Substitutions at a nanobody interface with a DUF695 protein

The starting design is a 123-residue nanobody whose three binding loops, CDR1 to CDR3, sit against a helical surface of a DUF695 domain-containing protein from Oscillospiraceae. All structures and outcomes here are computed, not measured.

Target sequence: MFFRKKDKTPKNFKIDELKFLSDEAKNAFNILEITETSQLVGKEGDNFYLDYCVESGDVADKVILYEMRTAVYFANTPKPDEKKLRWWYWKDNNTENEDLIENDNI

Starting design: QVQLVETGGGLVQPGGSLRLSCTASGFTSDSSFMNWVRQAPGKGLEWLSRIYERTGSTKYADSVKGRFTISRDNAKNTLYLQMNSLQPDDTAVYFCARAEVSYDTYEPTVVSWGQGTQVTVSS

Modelled complex:
């Protein structure tokens, strides 16, 4: 009889169950035939976003990128930090909040 | 550092077929697009087709859709363009081009061009 020493494996969820994702992000994953968080393990959200842009034929809303990064974090983290389940945590700039108005002197 | 070499061009009669090859050397990533582009005499560049390397997703210009097929042999790191039903206005220099996506913009930018191969469709 082997024992599970301590379960470090994140639980598998359906993408549609993830309350931190918008309907658009859930639909984007569904278009990529990604329906469960186990499919995100060891993957990169930026690659899913690029795949979605290719499938849709245009550069999609960047919020979808940030939500896909969030979903990948969730899928790879057994005890996710609530702050990191917010899509704006995953924006490209050096701030965690909404991007500032561009222009250095406004 | 990625070098691209096109082969397979030549003279063909109208209605004929050719298959172009583009062999890539050097480091590549799967977040890239391989493209076929042509330049007819006295004209600008015309984009024809691309394949997205991560998924194999393809796209074609309307002018070649149904006649041309882009494909890739991963084992040989070689891109192909099968051209069927060739007509005189398909006469051009054909280039392969590699575009890469940076993760900060998600816009592809061409990073490498081949030197081109001449295709001439003439009676």
């Amino acid at each position: 009889m082997f024992f599970r020493k301590k379960d470090k494996t994140p639980k598998n969820f359906k993408i549609d169950e993830l309350k931190f994702l918008s309907d658009e992000a859930k639909n984007a994953f569904n278009i990529l035939e990604i329906t469960e968080t186990s499919q995100l393990v060891g993957k990169e959200g930026d690659n899913f976003y690029l795949d979605y842009c290719v499938e849709s034929g245009d550069v999609a809303d960047k919020v979808i990128l940030y939500e896909m990064r969030t979903a990948v974090y969730f899928a790879n983290t057994p005890k996710p930090d609530e702050k990191k389940l917010r899509w704006w945590y995953w924006k490209d700039n050096n701030t965690e909040n909404e991007d500032l108005i561009e222009n250095d002197n406004i | 550092q990625v070098q691209l070499v096109e082969t397979g061009g030549g003279l063909v009669q109208p209605g004929g077929s050719l298959r172009l090859s583009c062999t890539a050397s050097g480091f590549t990533s799967d977040s890239s697009f391989m493209n076929w582009v042509r330049q007819a005499p006295g004209k600008g560049l015309e984009w024809l087709s691309r394949i997205y390397e991560r998924t194999g997703s393809t796209k074609y210009a309307d002018s070649v859709k149904g006649r041309f097929t882009i494909s890739r042999d991963n084992a040989k790191n070689t891109l192909y363009l099968q051209m069927n039903s060739l007509q005189p206005d398909d006469t051009a220099v054909y280039f392969c081009a590699r575009a890469e996506v940076s993760y900060d913009t998600y816009e592809p930018t061409v990073v490498s061009w081949g030197q081109g191969t001449q295709v001439t469709v003439s009676s």

Residues are numbered sequentially along each chain, not by an antibody scheme. In CDR1, binder S31 hydrogen-bonds to target N47, and F33 rests on target V54. In CDR2, Y52 covers target L50, D51 and V54 and hydrogen-bonds to D51, while R54 lies against target N47 and forms a salt bridge with D51. In CDR3, V101 meets target L50, Y103 engages target D46 and N47, and Y106 touches target D46, Y49, K62 and L65.

The first mutant combines S to T at position 31, Y to R at position 103 and P to I at position 108. Binder S31 and Y103 both hydrogen-bond to target N47, while P108 has no stable contact. The resulting complex is likely tighter than the starting one, and this mutant becomes the current lead. Binder R103 keeps the bond to target N47 and leans on L50, which T31 grazes, and I108 reaches target G57. The pose shifts, so that binder R50 and K59 engage target E55 and V101 meets target V54, while Y52 leaves target L50 and Y106 loses its hydrogen bond to target D46. No single substitution can be credited from this comparison.

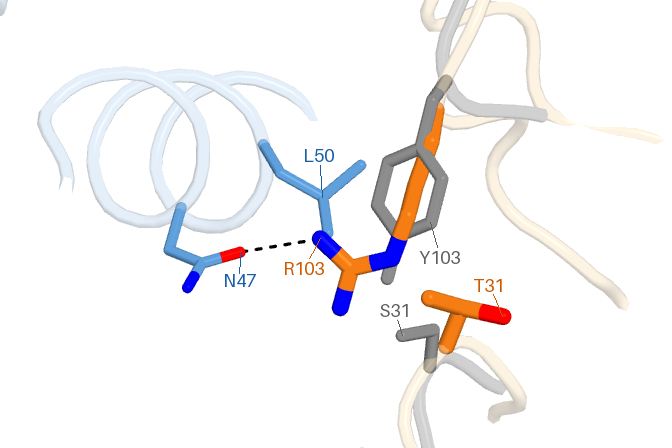
Y to R at position 103 and S to T at position 31 near target N47 and L50, with the old binder laid onto the new pose (old side chains gray, new ones orange, target residues blue). Here and below, any dashes link polar atoms that lie close in one sampled model; the text follows the consensus of the predictions, so the two can differ.

R to Y at position 103 restores tyrosine in place of the arginine contacting target N47 and L50. Predicted binding is much worse, and the mutant cannot be placed reliably on the target. Since tyrosine is accommodated in the starting design, the preference for arginine may be tied to the shifted pose or the accompanying substitutions.

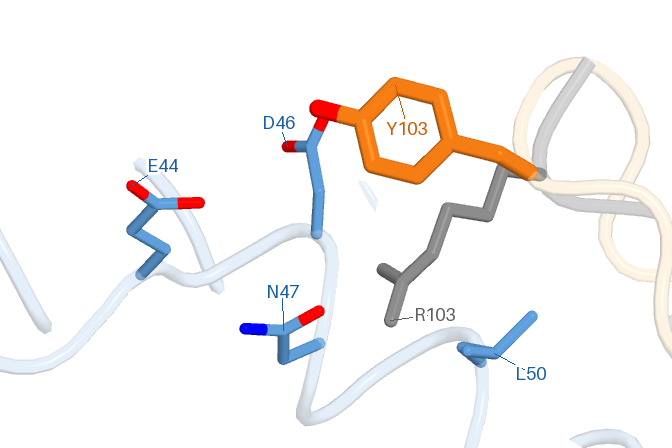
R to Y at position 103, overlaid on the earlier pose beside target E44, D46, N47 and L50.

P replaces R at position 103 in the next mutant, removing the same partner of target N47 and L50. This is predicted to make binding far weaker. Proline only brushes target L50 and cannot donate a hydrogen bond to N47, and its ring may also distort the loop.

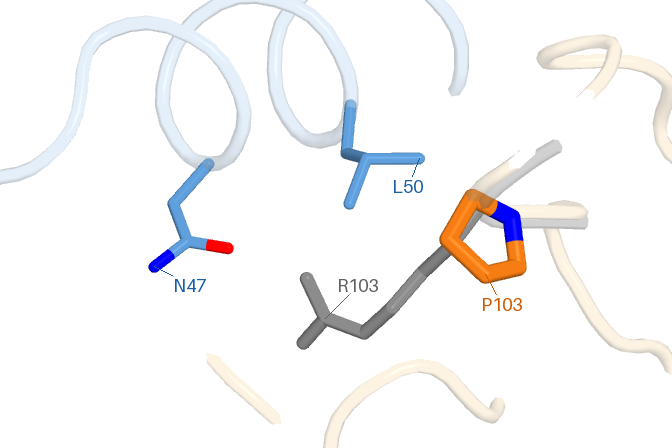
R to P at position 103, with target N47 and L50.

V to I at position 101 enlarges a CDR3 side chain resting on target L50 and V54. The mutant's modelled grip is tighter, and it becomes the current lead. Isoleucine keeps both contacts and adds target C53, suggesting that its extra carbon fills spare room on this nonpolar patch. Elsewhere, binder T55 settles against target D51, and E107 eases away from target V59.

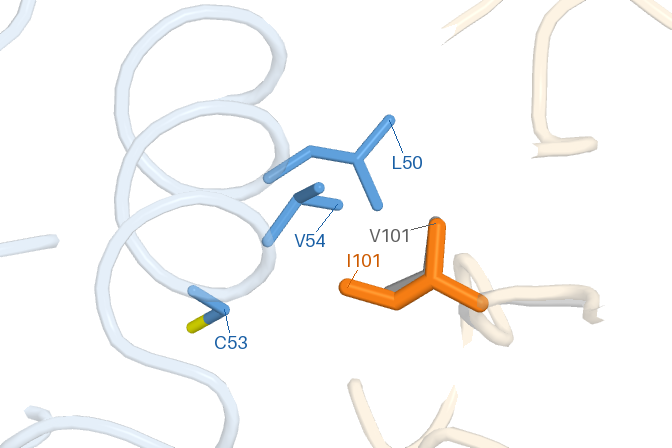
V to I at position 101, with target L50, C53 and V54.

R to K at position 54 exchanges the CDR2 residue that lies along target N47 and pairs with D51. Computed binding deteriorates against the current lead. Lysine keeps the salt bridge but rests on target D51 instead of N47, and binder T55 loses its contact there. Charge alone therefore seems insufficient, and arginine's broad, flat end probably fits better.

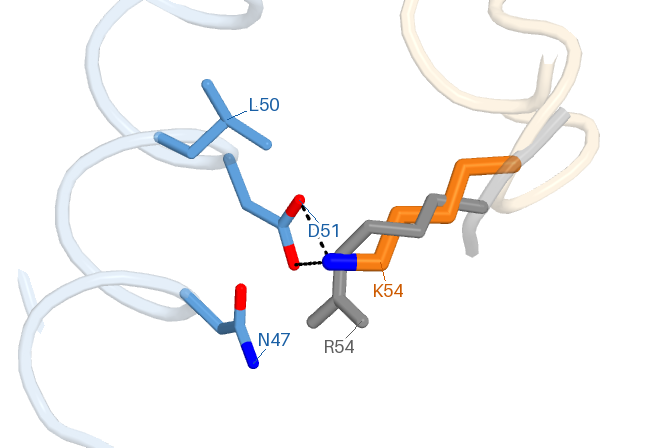
R to K at position 54, with target N47, L50 and D51.

R to L at position 103 puts a nonpolar side chain where arginine bonds to target N47 and touches L50. The complex is likely far looser than with the current lead, and no dependable pose emerges. Together with tyrosine and proline, leucine suggests that nonpolar surface cannot replace arginine's long reach and charged, hydrogen-bonding tip.

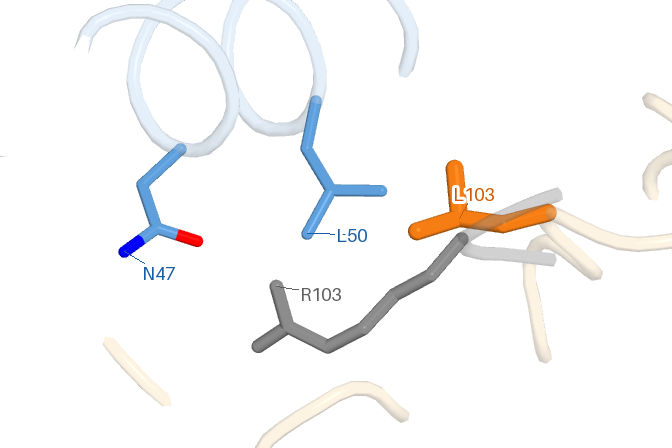
R to L at position 103, overlaid on the earlier pose beside target N47 and L50.

Y to D at position 52 replaces the CDR2 tyrosine that covers target D51 and V54 and hydrogen-bonds to D51. The prediction is much worse binding, with the nanobody's placement left uncertain. Aspartate lacks the ring's packing surface and would bring negative charge near target D51, and either change could be responsible.

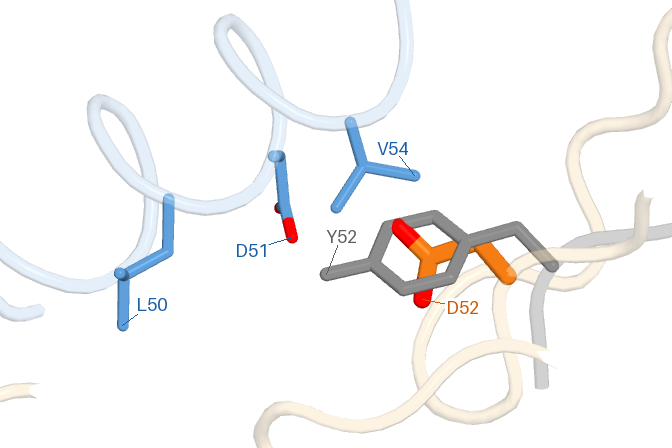
Y to D at position 52, with target L50, D51 and V54.

T to M at position 55 lengthens a CDR2 residue that touches target D51. The substitution makes little difference to predicted binding, and threonine is retained. Methionine keeps that contact and also reaches target L32 and E55, so the contacts alone do not explain the lack of gain.

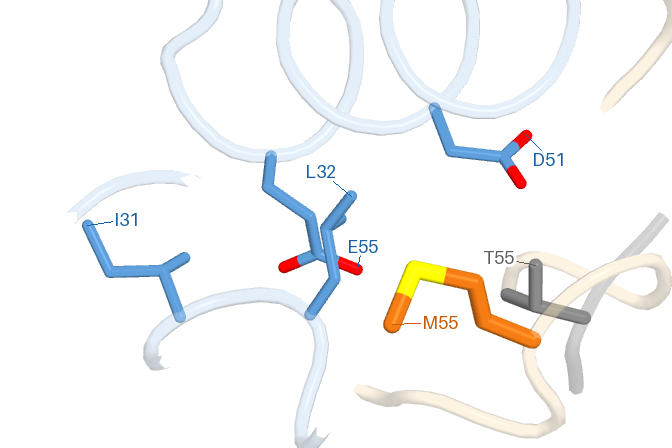
T to M at position 55, with target I31, L32, D51 and E55.

Another mutant combines R to W at position 50, R to K at position 54 and Y to K at position 106. The arginines pair with target E55 and D51 respectively, and the tyrosine lies across target Y49, L50, C53, V59 and K62. The expected grip is far looser, and no reliable arrangement is found. Losing a salt bridge and a broad aromatic contact plausibly adds to the cost already seen at position 54, but the shares cannot be separated.

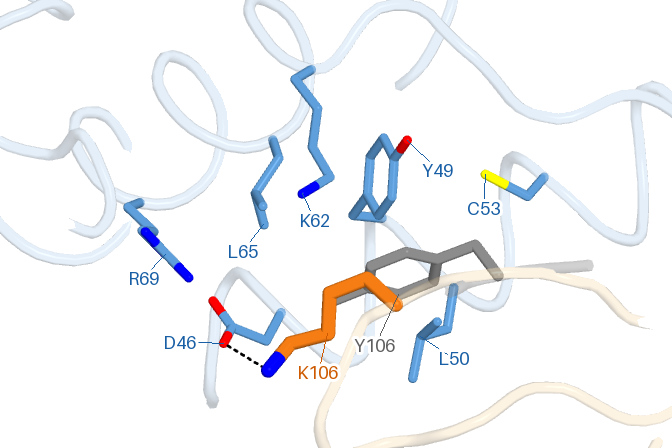
Y to K at position 106, with target D46, Y49, L50, C53, K62, L65 and R69.

I to P at position 101 alters the residue spanning target L50, C53 and V54. Modelled binding declines relative to the current lead. Proline touches only target L50, and the pose shifts, detaching binder R50, S57 and K59 from target E55. Binder T31 and Y52 move onto target L50, and the backbone of D104 bonds to target K62, but these gains apparently do not compensate.

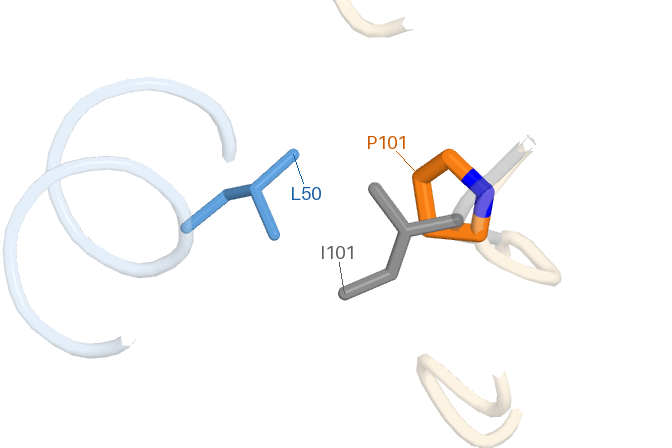
I to P at position 101 beside target L50, with the old binder laid onto the new pose.

I to M at position 101 offers the same target patch of L50, C53 and V54 a longer, unbranched side chain. The complex is likely much looser than with the current lead. Methionine keeps target L50 and V54, but neither it nor binder Y106 touches target C53, and binder R50 and K59 release target E55. The site appears to select for isoleucine's branched shape as well as its nonpolar bulk.

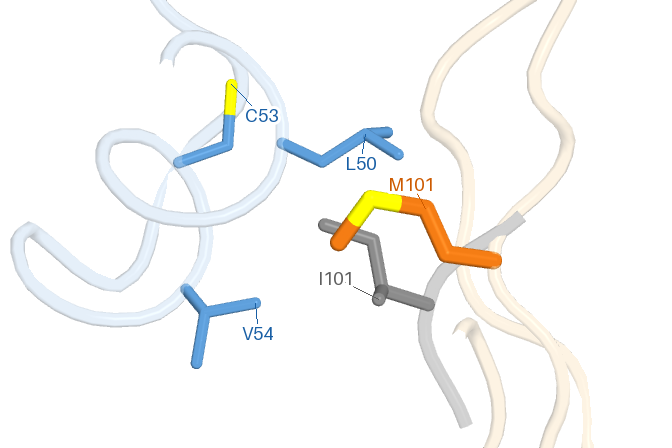
I to M at position 101, with target L50, C53 and V54.

Y to F at position 106 removes the hydroxyl from the CDR3 residue contacting target Y49, L50, C53, V59 and K62. Predicted binding is worse. Phenylalanine loses target C53 and K62, and in the shifted pose binder I101 also leaves C53, while R50 and K59 part from target E55. The hydroxyl may help seat the ring, although it has no evident hydrogen bond to the target in the current lead.

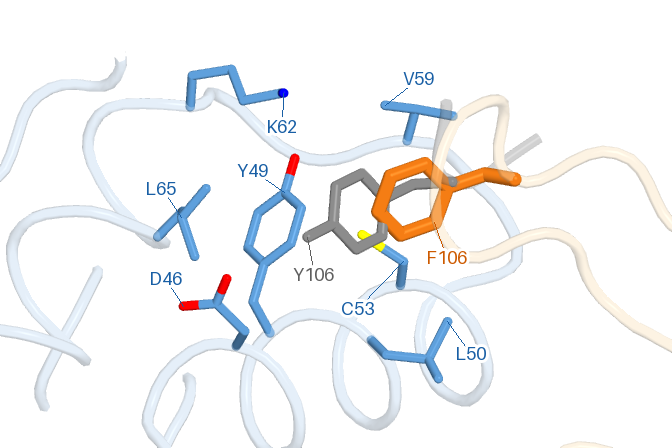
Y to F at position 106, with target D46, Y49, L50, C53, V59, K62 and L65.

The next mutant carries T to G at position 31, I to V at position 101 and E to R at position 107. Binder T31 and E107 only graze target L50 and V59 respectively, whereas I101 covers target L50, C53 and V54. Together the substitutions make computed binding far weaker. Glycine has no lasting contact, valine keeps only target L50, and arginine rests on target V59. Valine probably contributes, given its earlier comparison with isoleucine, and glycine may loosen CDR1.

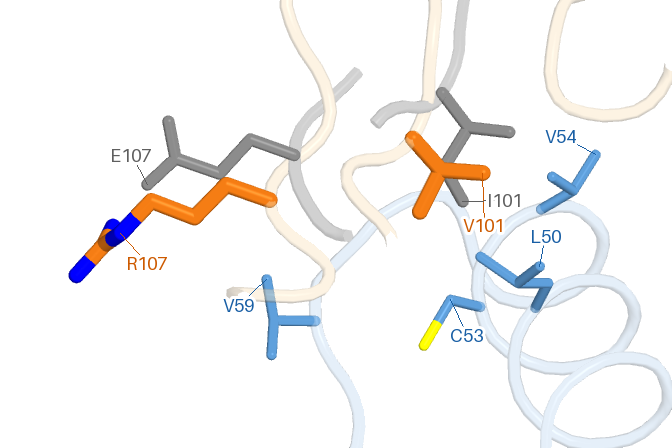
I to V at position 101 and E to R at position 107, with target L50, C53, V54 and V59.

F to I at position 33 trades the CDR1 ring lying on target V54 for a smaller, branched side chain. The predicted grip is tighter, and this mutant becomes the current lead. Isoleucine touches the same residue, so the contacts do not explain the gain, though it may simply fit more comfortably.

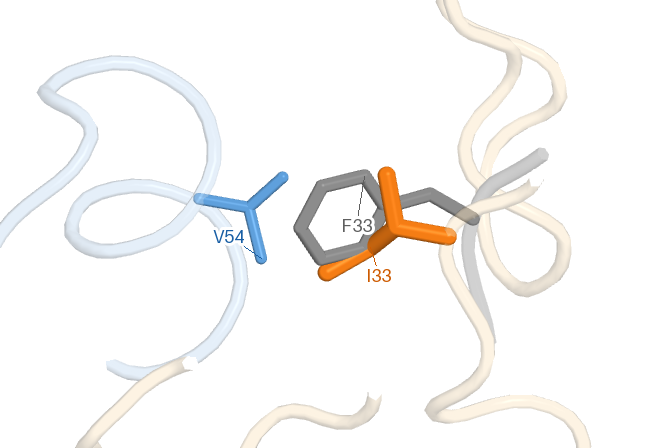
F to I at position 33, with target V54.

T to V at position 31, R to D at position 50 and S to D at position 57 are tested together. Binder T31 skims target L50, while R50 forms a salt bridge and S57 a hydrogen bond with target E55. Modelled binding deteriorates sharply. Valine remains marginal, binder D50 has no stable partner, and D57 sits near the like charge of target E55. Binder K59 gains contacts with target V54 and E55, while T55 leaves target D51. Repulsion and the missing salt bridge are plausible causes, though neither is isolated.

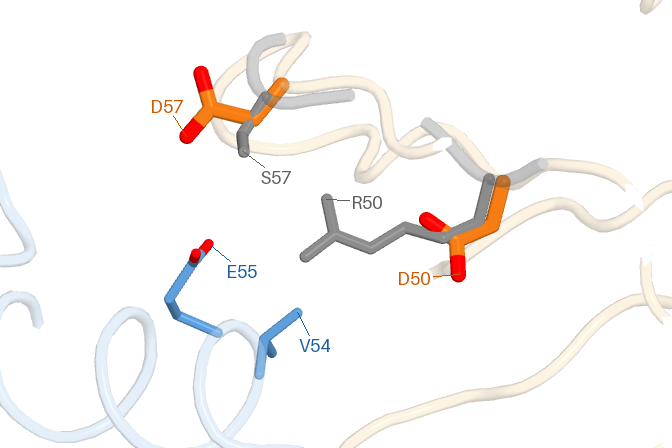
S to D at position 57 and R to D at position 50, with target V54 and E55.

S to E at position 57 changes only the serine bonded to target E55. The complex is likely far looser than with the current lead, and its geometry is unresolved. This supports the inference that an acid at this position is repelled by target E55, although added bulk may also matter.

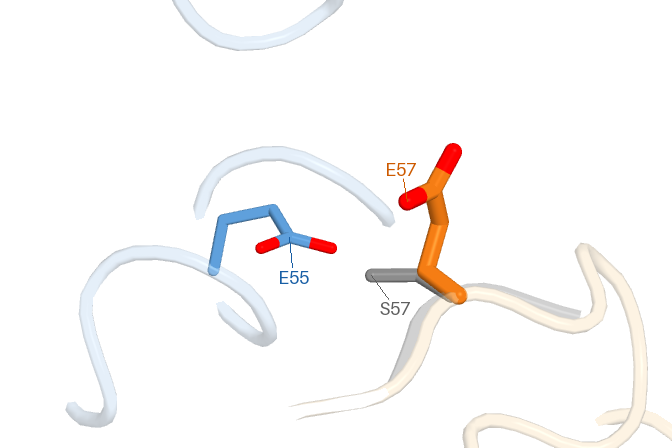
S to E at position 57, overlaid on the earlier pose beside target E55.

E to R at position 107 reverses the charge of a CDR3 residue in slight contact with target V59. Predicted binding holds steady, and glutamate is retained. Arginine makes fuller contact with target V59, but the position appears peripheral. This suggests that the earlier loss in combination owes more to positions 31 and 101.

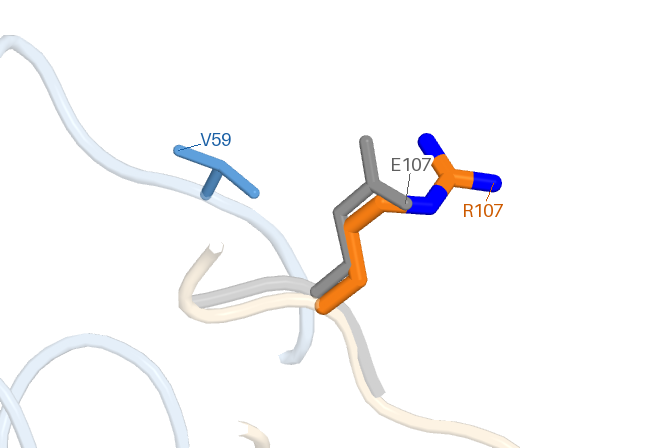
E to R at position 107, with target V59.

The best design overall carries S to T at position 31, F to I at position 33, V to I at position 101, Y to R at position 103 and P to I at position 108. It is predicted to bind far better than the starting design, and its interface is modelled with confidence.

Final design: QVQLVETGGGLVQPGGSLRLSCTASGFTSDTSIMNWVRQAPGKGLEWLSRIYERTGSTKYADSVKGRFTISRDNAKNTLYLQMNSLQPDDTAVYFCARAEISRDTYEITVVSWGQGTQVTVSS

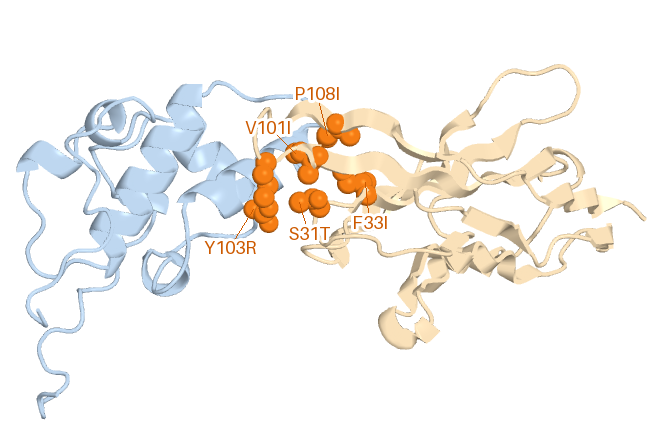
The whole final complex, with the target pale blue, the binder pale orange and the side chains that differ from the start as orange spheres.

The predictions favor a binder that fits closely over the target's nonpolar L50, C53 and V54 and complements the polar residues around them. Isoleucine is preferred to valine, proline and methionine at binder position 101, and to phenylalanine at position 33. Tyrosine suits position 52 and, with its hydroxyl intact, position 106. Arginine is favored at position 103 for target N47 and L50, and at position 54 for target D51. Binder R50, S57 and K59 supply positive charge and hydrogen bonds around target E55. Binder T31 and I108 are never tested alone, and positions 55 and 107 tolerate the substitutions tried. The changes to avoid are acids facing target D51 or E55, proline at binder positions 101 and 103, and seemingly conservative swaps at positions 54, 101 and 106 that keep the general chemistry but alter the fit.